Single edits to a minibinder against an oxidoreductase

The target is an oxidoreductase, or possibly one domain of it. Its binding site combines helices, loops and strands, and exposes tyrosines among polar and charged side chains, notably arginines. The structures and binding outcomes described here all come from computation, and none has been measured.

Target sequence: MPLLKDGAEIENIWLFAGQEGEEDLKPDQAVTLPLARFLELAESLAGRNAPVGVRLVPEDDPELLEPFLEWIQLVEVSFPKYTDGRGYSQAQLLRRRHGYTGELRAVGHVLRDQIFYMNRSGFDAYETARAELPSVLEALNEFRDTYQPAADGRVSVFHARHGT

Starting binder, 85 residues: MRFYDEVYEMGEVLAEMLEEGDEGEEFYELLRELEEFLAEEGIYLDVEIEELDSEEPGRQVVIFELIYPDGETLEFFFFIERRPR

Backbone model:
Amino acid sequence: MPLLKDGAEIENIWLFAGQEGEEDLKPDQAVTLPLARFLELAESLAGRNAPVGVRLVPEDDPELLEPFLEWIQLVEVSFPKYTDGRGYSQAQLLRRRHGYTGELRAVGHVLRDQIFYMNRSGFDAYETARAELPSVLEALNEFRDTYQPAADGRVSVFHARHGT
Amino acid sequence: MRFYDEVYEMGEVLAEMLEEGDEGEEFYELLRELEEFLAEEGIYLDVEIEELDSEEPGRQVVIFELIYPDGETLEFFFFIERRPR
């Protein structure tokens, strides 16, 4: 699956460890885990030198990640169907409520039509099918050319102060 | 988070109704009920429909925006393909 970040295809160094077999995790491998497995292993994973992240499914509550967001390096948000809209809200909560600043990656059904709304929700990385890559890149480049935060202050129109 | 499941479930129903062209009195009644439910909790609901620039006719996104009392917002996006007449 091609990985897109910063308007370009990059190498994906991450492995999704979705199954049992904790002893199969190589110590130098960047891994994401399902939320439940991550929470079960979080204390031991915190000592790991290789990057650690979490993959959310639509049913997952991103608030459960809040205590760990300062040290995990990737959150993957699953879009199992084109029409499943829960991932957009999960991303918004991570960015706006929980202040996550690491990589936020859309995975699964990631198509051109979704890109503007995924970016609006706070995604900065996208896994897409090879067949979709040209159209997704086009959408990202159109968005980046028109969305320059320093140019118009549009982000500040609905910016709320979070004094705490 | 508050009422996430309720909004998502009703939003799916409303989006399916729009996709099937079933946007008569029942559609607006359900939308009003959701809006009133959220308003009782101090949450403002805004619903918009945007046309997607696609070669496939009728592609739209239905946007549900919740505005919480503290000014925090949450958006749901439902992608639909409306049947051509």
């Amino acid at each position: 699956m091609p990985l897109l970040k910063d308007g370009a295809e990059i190498e994906n160094i991450w492995l999704f460890a979705g199954q049992e077999g904790e002893e199969d995790l190589k110590p130098d491998q960047a891994v994401t885990l399902p939320l439940a497995r991550f929470l079960e292993l979080a204390e031991s994973l915190a000592g790991r030198n290789a990057p650690v992240g979490v993959r959310l499914v639509p049913e997952d509550d991103p608030e459960l990640l809040e205590p760990f967001l300062e040290w995990i390096q990737l959150v993957e948000v699953s879009f199992p169907k084109y029409t499943d809209g829960r991932g957009y809200s999960q991303a918004q909560l991570l960015r706006r409520r929980h202040g996550y600043t690491g990589e936020l990656r859309a995975v699964g059904h990631v198509l051109r039509d979704q890109i503007f709304y995924m970016n609006r929700s706070g995604f900065d990385a996208y896994e897409t099918a090879r067949a979709e890559l040209p159209s997704v890149l086009e959408a990202l480049n159109e968005f980046r050319d028109t969305y320059q935060p320093a140019a118009d202050g549009r982000v500040s129109v609905f910016h709320a102060r979070h004094g705490t | 988070m508050r009422f996430y499941d309720e909004v998502y479930e009703m939003g799916e129903v409303l989006a399916e109704m729009l996709e099937e062209g079933d946007e008569g009195e029942e559609f607006y009644e359900l939308l009003r009920e959701l809006e009133e439910f959220l308003a009782e909790e101090g949450i403002y609901l805004d619903v918009e429909i945007e046309e997607l620039d696609s070669e496939e006719p009728g592609r739209q996104v239905v946007i549900f925006e919740l505005i919480y009392p503290d000014g925090e917002t949450l958006e749901f996006f439902f992608f639909i393909e409306r049947r051509p007449r």

In the starting model, the binder's third strand lies along the target helices that carry Tyr88 and Tyr117. Its first helix sits near target Gly85 and Arg86, while its other strands and a loop reach target Asp113 and Tyr117. Each mutant carries one edit to the running best and is compared with it. The starting binder is the first running best.

(1) F76S, in the third strand, ranks far lower. Both phenylalanine and serine only graze target Ser89, the serine also brushing Gly85 and Tyr88. The binder nevertheless shifts, losing contacts of its Met1, Tyr4 and Glu72, although its Asp5 gains a salt bridge to target Arg86. Since Phe76 offers the target so little, it probably supports the binder's own fold in a way that a small polar residue cannot.

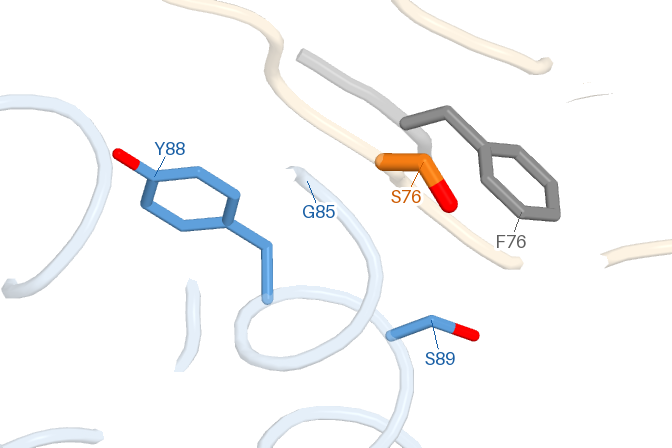
F76S beside target Gly85, Tyr88 and Ser89, with the old side chain in gray, the new one in orange and target residues in blue. Here and below, any dashes link polar atoms that lie close in one sampled model; the text goes by what most predictions agree on, which may be fewer bonds.

(2) F77Y is predicted to be neutral and is not kept. Either ring at this third-strand position rests against target Tyr88 and Tyr117, so the added hydroxyl seems to be accommodated without benefit. Binder Glu75 loses its salt bridge to target Arg96 at no evident cost.

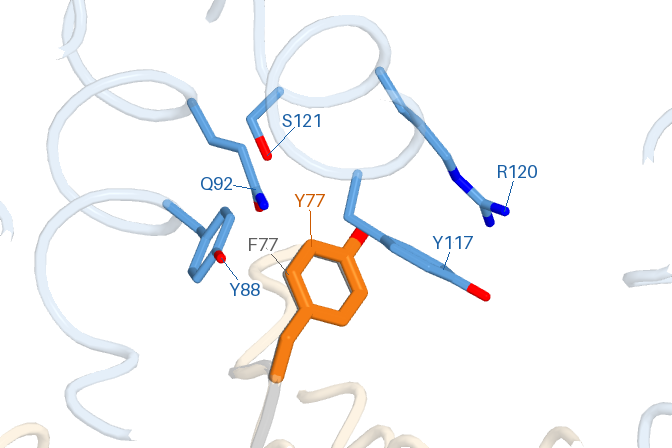
F77Y with target Tyr88, Tyr117 and Arg120, the old binder laid onto the new pose.

(3) F77W is predicted to weaken binding greatly. Tryptophan retains the contacts with target Tyr88 and Tyr117 and also reaches Arg120. Elsewhere, binder Tyr8, Glu72 and Glu75 part from target Gly85, Arg97 and Arg96, respectively, while Ser54 and Arg59 of the binder gain contacts. The indole may be too bulky for a space that accepts a single ring.

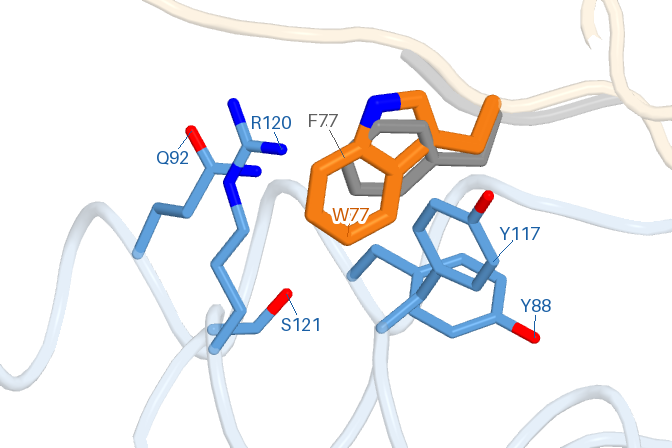
F77W among target Tyr88, Gln92, Tyr117 and Arg120, with the binders superimposed.

(4) F79P, further along the third strand, is predicted to be deleterious. Phe79 nestles among target Tyr82, Tyr88, Asp113, Gln114 and Tyr117, whereas proline reaches only Tyr82 and Thr83, and the binder moves. Emptying this tyrosine-lined pocket is the likely cause. Proline also lacks a backbone amide hydrogen and generally suits strands poorly.

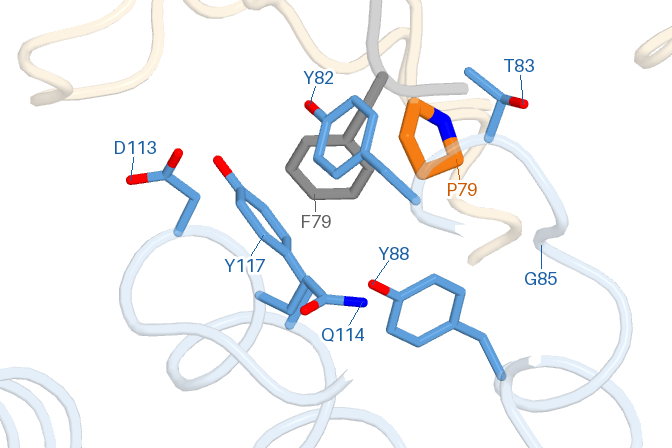
F79P with target Tyr82, Thr83, Tyr88, Asp113, Gln114 and Tyr117.

(5) With E75H, predicted affinity is lower. Glu75, on the third strand, forms salt bridges to target Arg96 and Arg120. Histidine preserves the backbone hydrogen bonds to target Ser89 and Gln92, and its side chain hydrogen-bonds to Gln92 and Arg96. These bonds from a largely neutral ring apparently do not replace a negative charge beside the arginines.

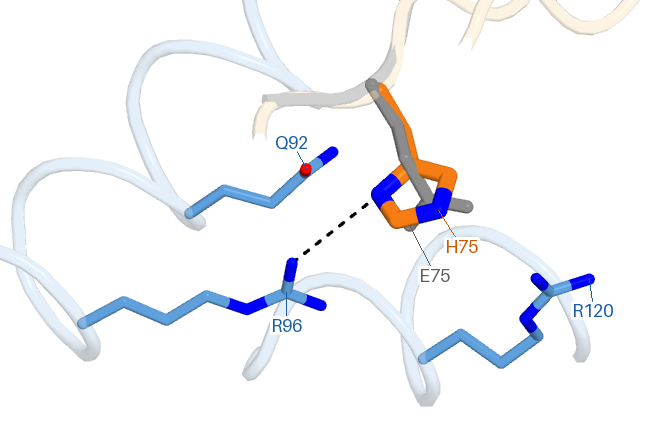
E75H near target Gln92, Arg96 and Arg120, with the binders superimposed.

(6) L52K, in the loop after the first strand, ranks lower than the running best. Lysine lies against target Asp113 and Tyr117 just as leucine does, but forms no salt bridge with the aspartate. The contacts do not clearly explain the result, though partly burying an unpaired charge could carry a cost.

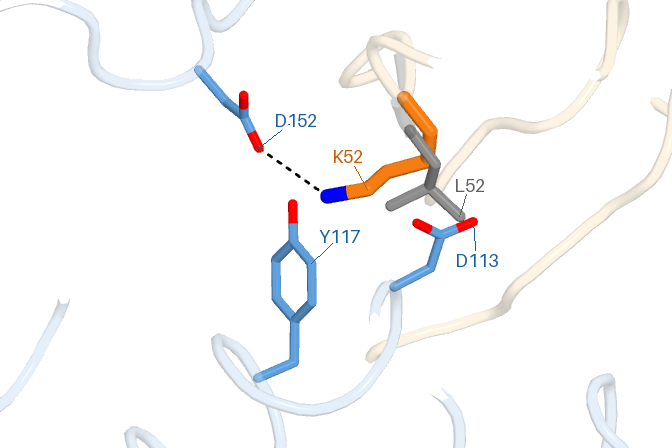
L52K near target Asp113, Tyr117 and Asp152, shown as an overlay.

(7) F76V leaves the ranking essentially unchanged, and Phe76 stays. Valine, like phenylalanine, makes only glancing contact with target Ser89, and binder Phe79 loses touch with target Asp113. Set beside the serine mutant, this suggests that position 76 needs a hydrophobic, strand-favoring residue, which need not be aromatic.

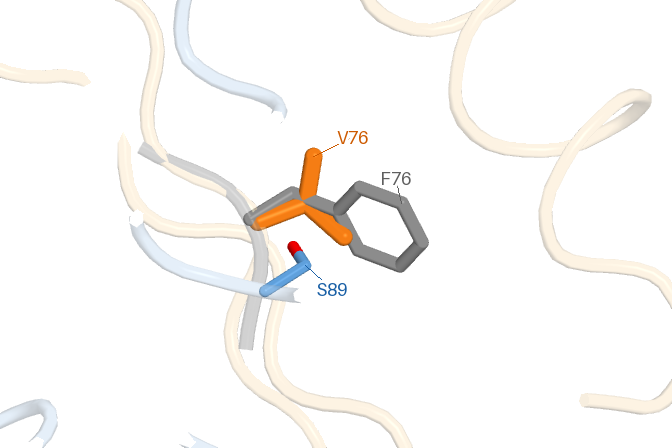
F76V beside target Ser89, with the binders superimposed.

(8) E75K is predicted to weaken binding. The backbone hydrogen bonds to target Ser89 and Gln92 persist, but the salt bridges disappear, a positive charge now sits close to target Arg120, and the pose shifts. Together with the histidine mutant, this points to a preference for an acidic side chain here.

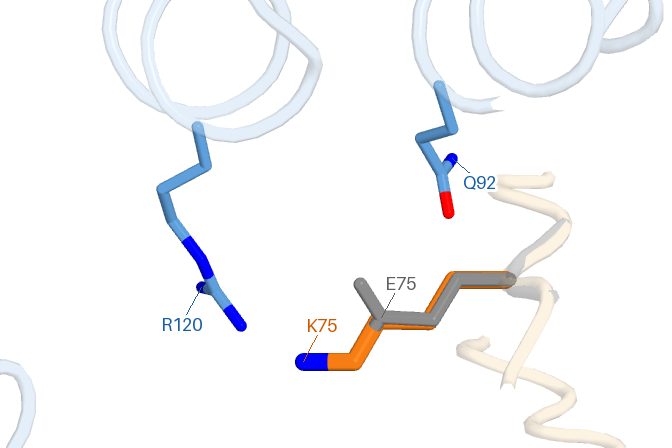
E75K with target Gln92 and Arg120, shown as an overlay.

(9) E72D, early in the third strand, is predicted to be neutral and is not carried forward. Glutamate leans against target Arg97, whereas the shorter aspartate forms a salt bridge with it, and binder Met1 also meets that arginine. The new ion pair may add little because water competes for both partners.

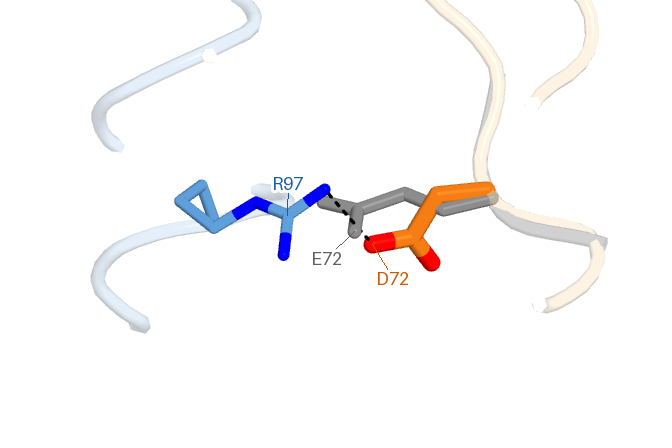
E72D beside target Arg97, with the binders superimposed.

(10) F79L ranks lower. Leucine still contacts target Tyr82, Tyr88, Asp113 and Gln114 but no longer reaches Tyr117, and new contacts from binder Phe76 and Phe77 do not compensate. Hydrophobicity alone appears insufficient in this pocket, which the larger, flat ring probably fills better.

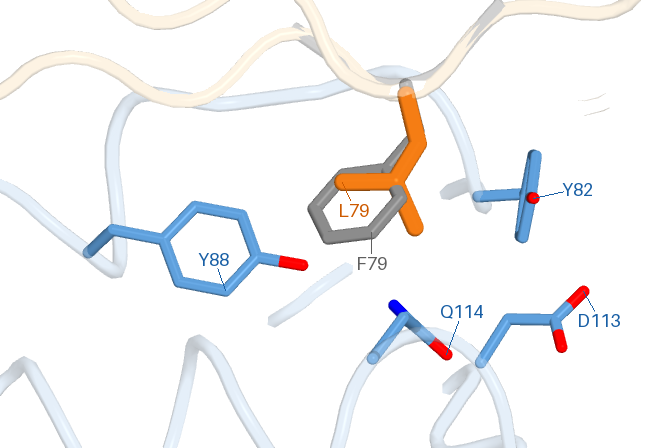
F79L among target Tyr82, Tyr88, Asp113 and Gln114, shown as an overlay.

(11) For L52F, predicted affinity is about the same, so leucine is retained. The ring keeps the contact with target Asp113 and gives up that with Tyr117, while binder Ser54 gains a hydrogen bond to Asp113. This loop position seems to accept either hydrophobic residue more readily than lysine.

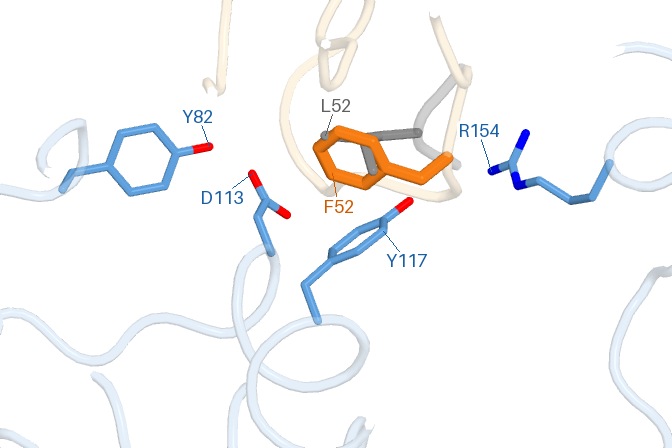
L52F with target Tyr82, Asp113, Tyr117 and Arg154, the binders superimposed.

(12) M10R, in the first helix, is predicted to be beneficial and becomes the running best. Neither methionine nor arginine has a persistent contact with the target. Elsewhere, binder Phe76 settles against target Ser89, while binder Met1 and Glu72 leave target Leu93 and Arg97. These changes do not explain the gain. An indirect effect on the fold or charge of this very acidic binder is possible.

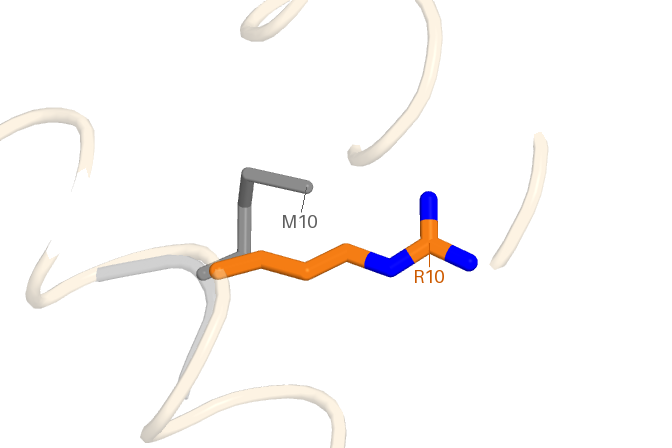
M10R shown as an overlay, with no target residue near enough to draw.

(13) F79N ranks far below the running best, which now carries Arg10. In that design Phe79 touches target Tyr82, Tyr88, Gln114 and Tyr117, and asparagine keeps only Tyr82. Binder Thr73 also loses a hydrogen bond to target Arg96. As with proline and leucine, the pocket is probably underfilled, and a polar amide seems especially ill suited to its aromatic walls.

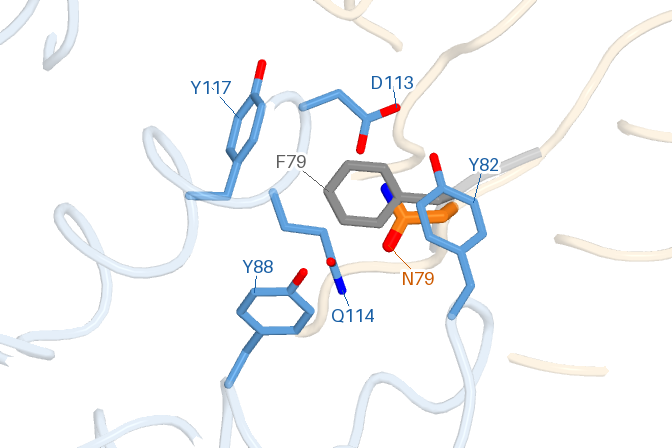
F79N with target Tyr82, Tyr88, Asp113, Gln114 and Tyr117.

(14) Y8A, in the first helix, is predicted to be strongly deleterious. Tyr8 hydrogen-bonds to the backbone of target Gly85 and lies across Gly85 and Arg86, whereas alanine touches only Arg86. The binder shifts, and its Thr73 and Glu75 lose hydrogen bonds to target Arg96 and Ser89. The tyrosine plausibly anchors the pose, although this edit does not separate the roles of ring and hydroxyl.

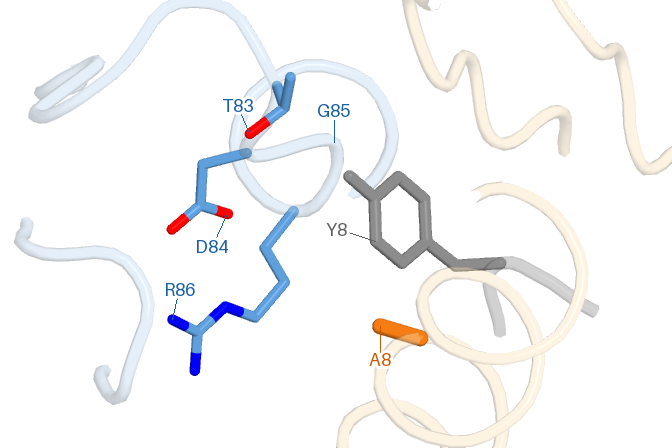
Y8A beside target Thr83, Asp84, Gly85 and Arg86.

(15) E35V, in the second helix, is predicted to strengthen binding and joins M10R in the running best. Glutamate lies against target Arg161 without forming a salt bridge, whereas valine meets target Phe158, a ring likely to prefer a nonpolar neighbor. Binder Tyr68 also gains contact with target Arg97. The improvement comes despite the loss of polar links from binder Thr73 and Glu75 to target Arg96, and from Glu75 to target Ser89.

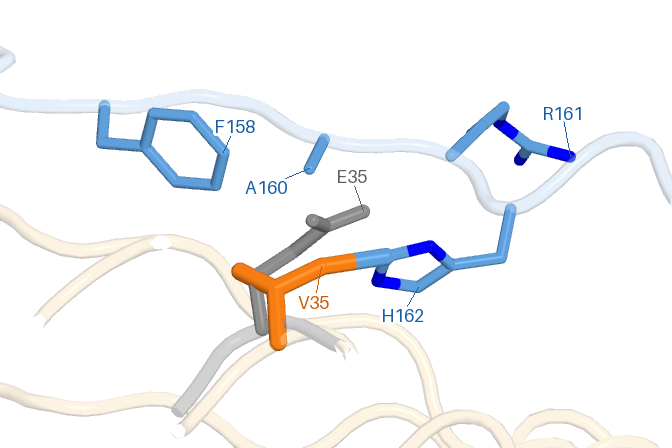
E35V with target Phe158, Ala160, Arg161 and His162.

(16) V35L ranks level with the running best, and valine stays. Leucine makes no lasting contact with target Phe158 or any other target residue, and binder Val47 loses its packing against target Val157. That this costs so little suggests that removing glutamate from position 35 may matter as much as valine's particular contact.

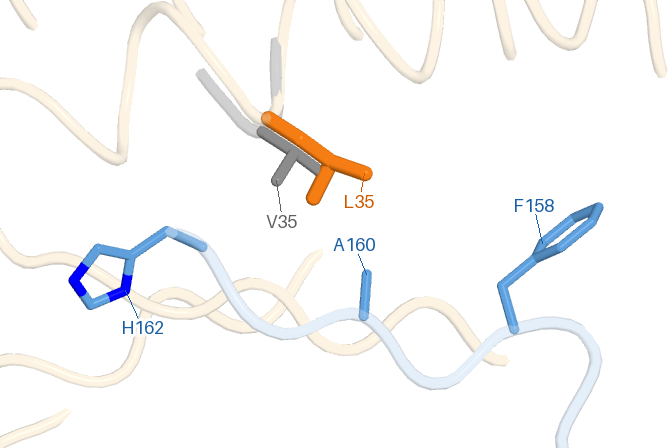
V35L with target Phe158, Ala160 and His162.

(17) G21N, in the loop between the helices, is predicted to be neutral and is not adopted. Neither residue engages the target consistently. Asparagine can take up some of the backbone conformations typical of glycine, which may explain the tolerance.

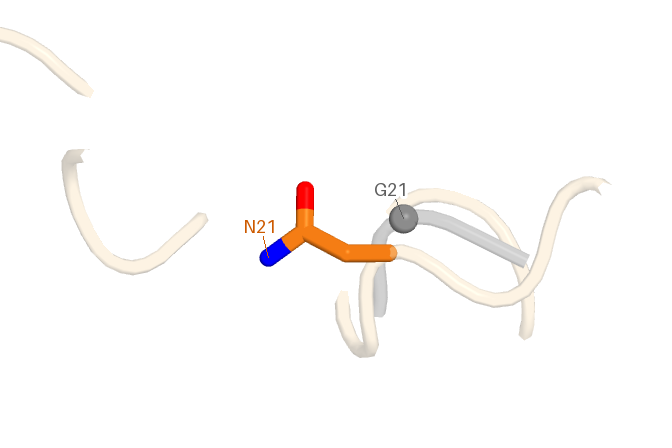
G21N, with no target residue near enough to draw.

The best design overall is M10R+E35V, which ranks far higher than the starting binder and has a confidently predicted interface.

Final sequence: MRFYDEVYERGEVLAEMLEEGDEGEEFYELLRELVEFLAEEGIYLDVEIEELDSEEPGRQVVIFELIYPDGETLEFFFFIERRPR

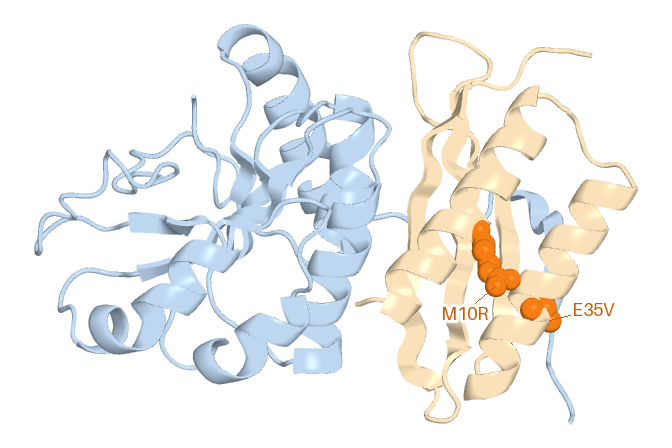
The final complex, with the target in pale blue, the binder in pale orange and the side chains changed by M10R+E35V as orange spheres.

In the final model, the binder's first strand pairs with the target's C-terminal segment. Binder Leu45, Val47, Ile49 and Glu51 make backbone hydrogen bonds along the stretch from target Gly153 to Ala160, and binder Glu48 and Glu50 form salt bridges with target Arg154. Phe27, Leu31 and Val35 of the binder's second helix cover target Val157 and Phe158. Of these binder positions only 35 is varied, so the importance of the others is inferred from the structure alone.

Against this target, the predictions favor aromatic anchors on the binder: phenylalanine at 79 in the pocket lined by target Tyr82, Tyr88 and Tyr117, phenylalanine or tyrosine at 77, and tyrosine at 8 over target Gly85 and Arg86. They also favor glutamate at 75 facing target Arg120, hydrophobic residues at 35, 52 and 76, and, for reasons that remain unclear, arginine at 10. They disfavor smaller or polar residues at 79, tryptophan at 77, alanine at 8, serine at 76, lysine at 52 and loss of the negative charge at 75.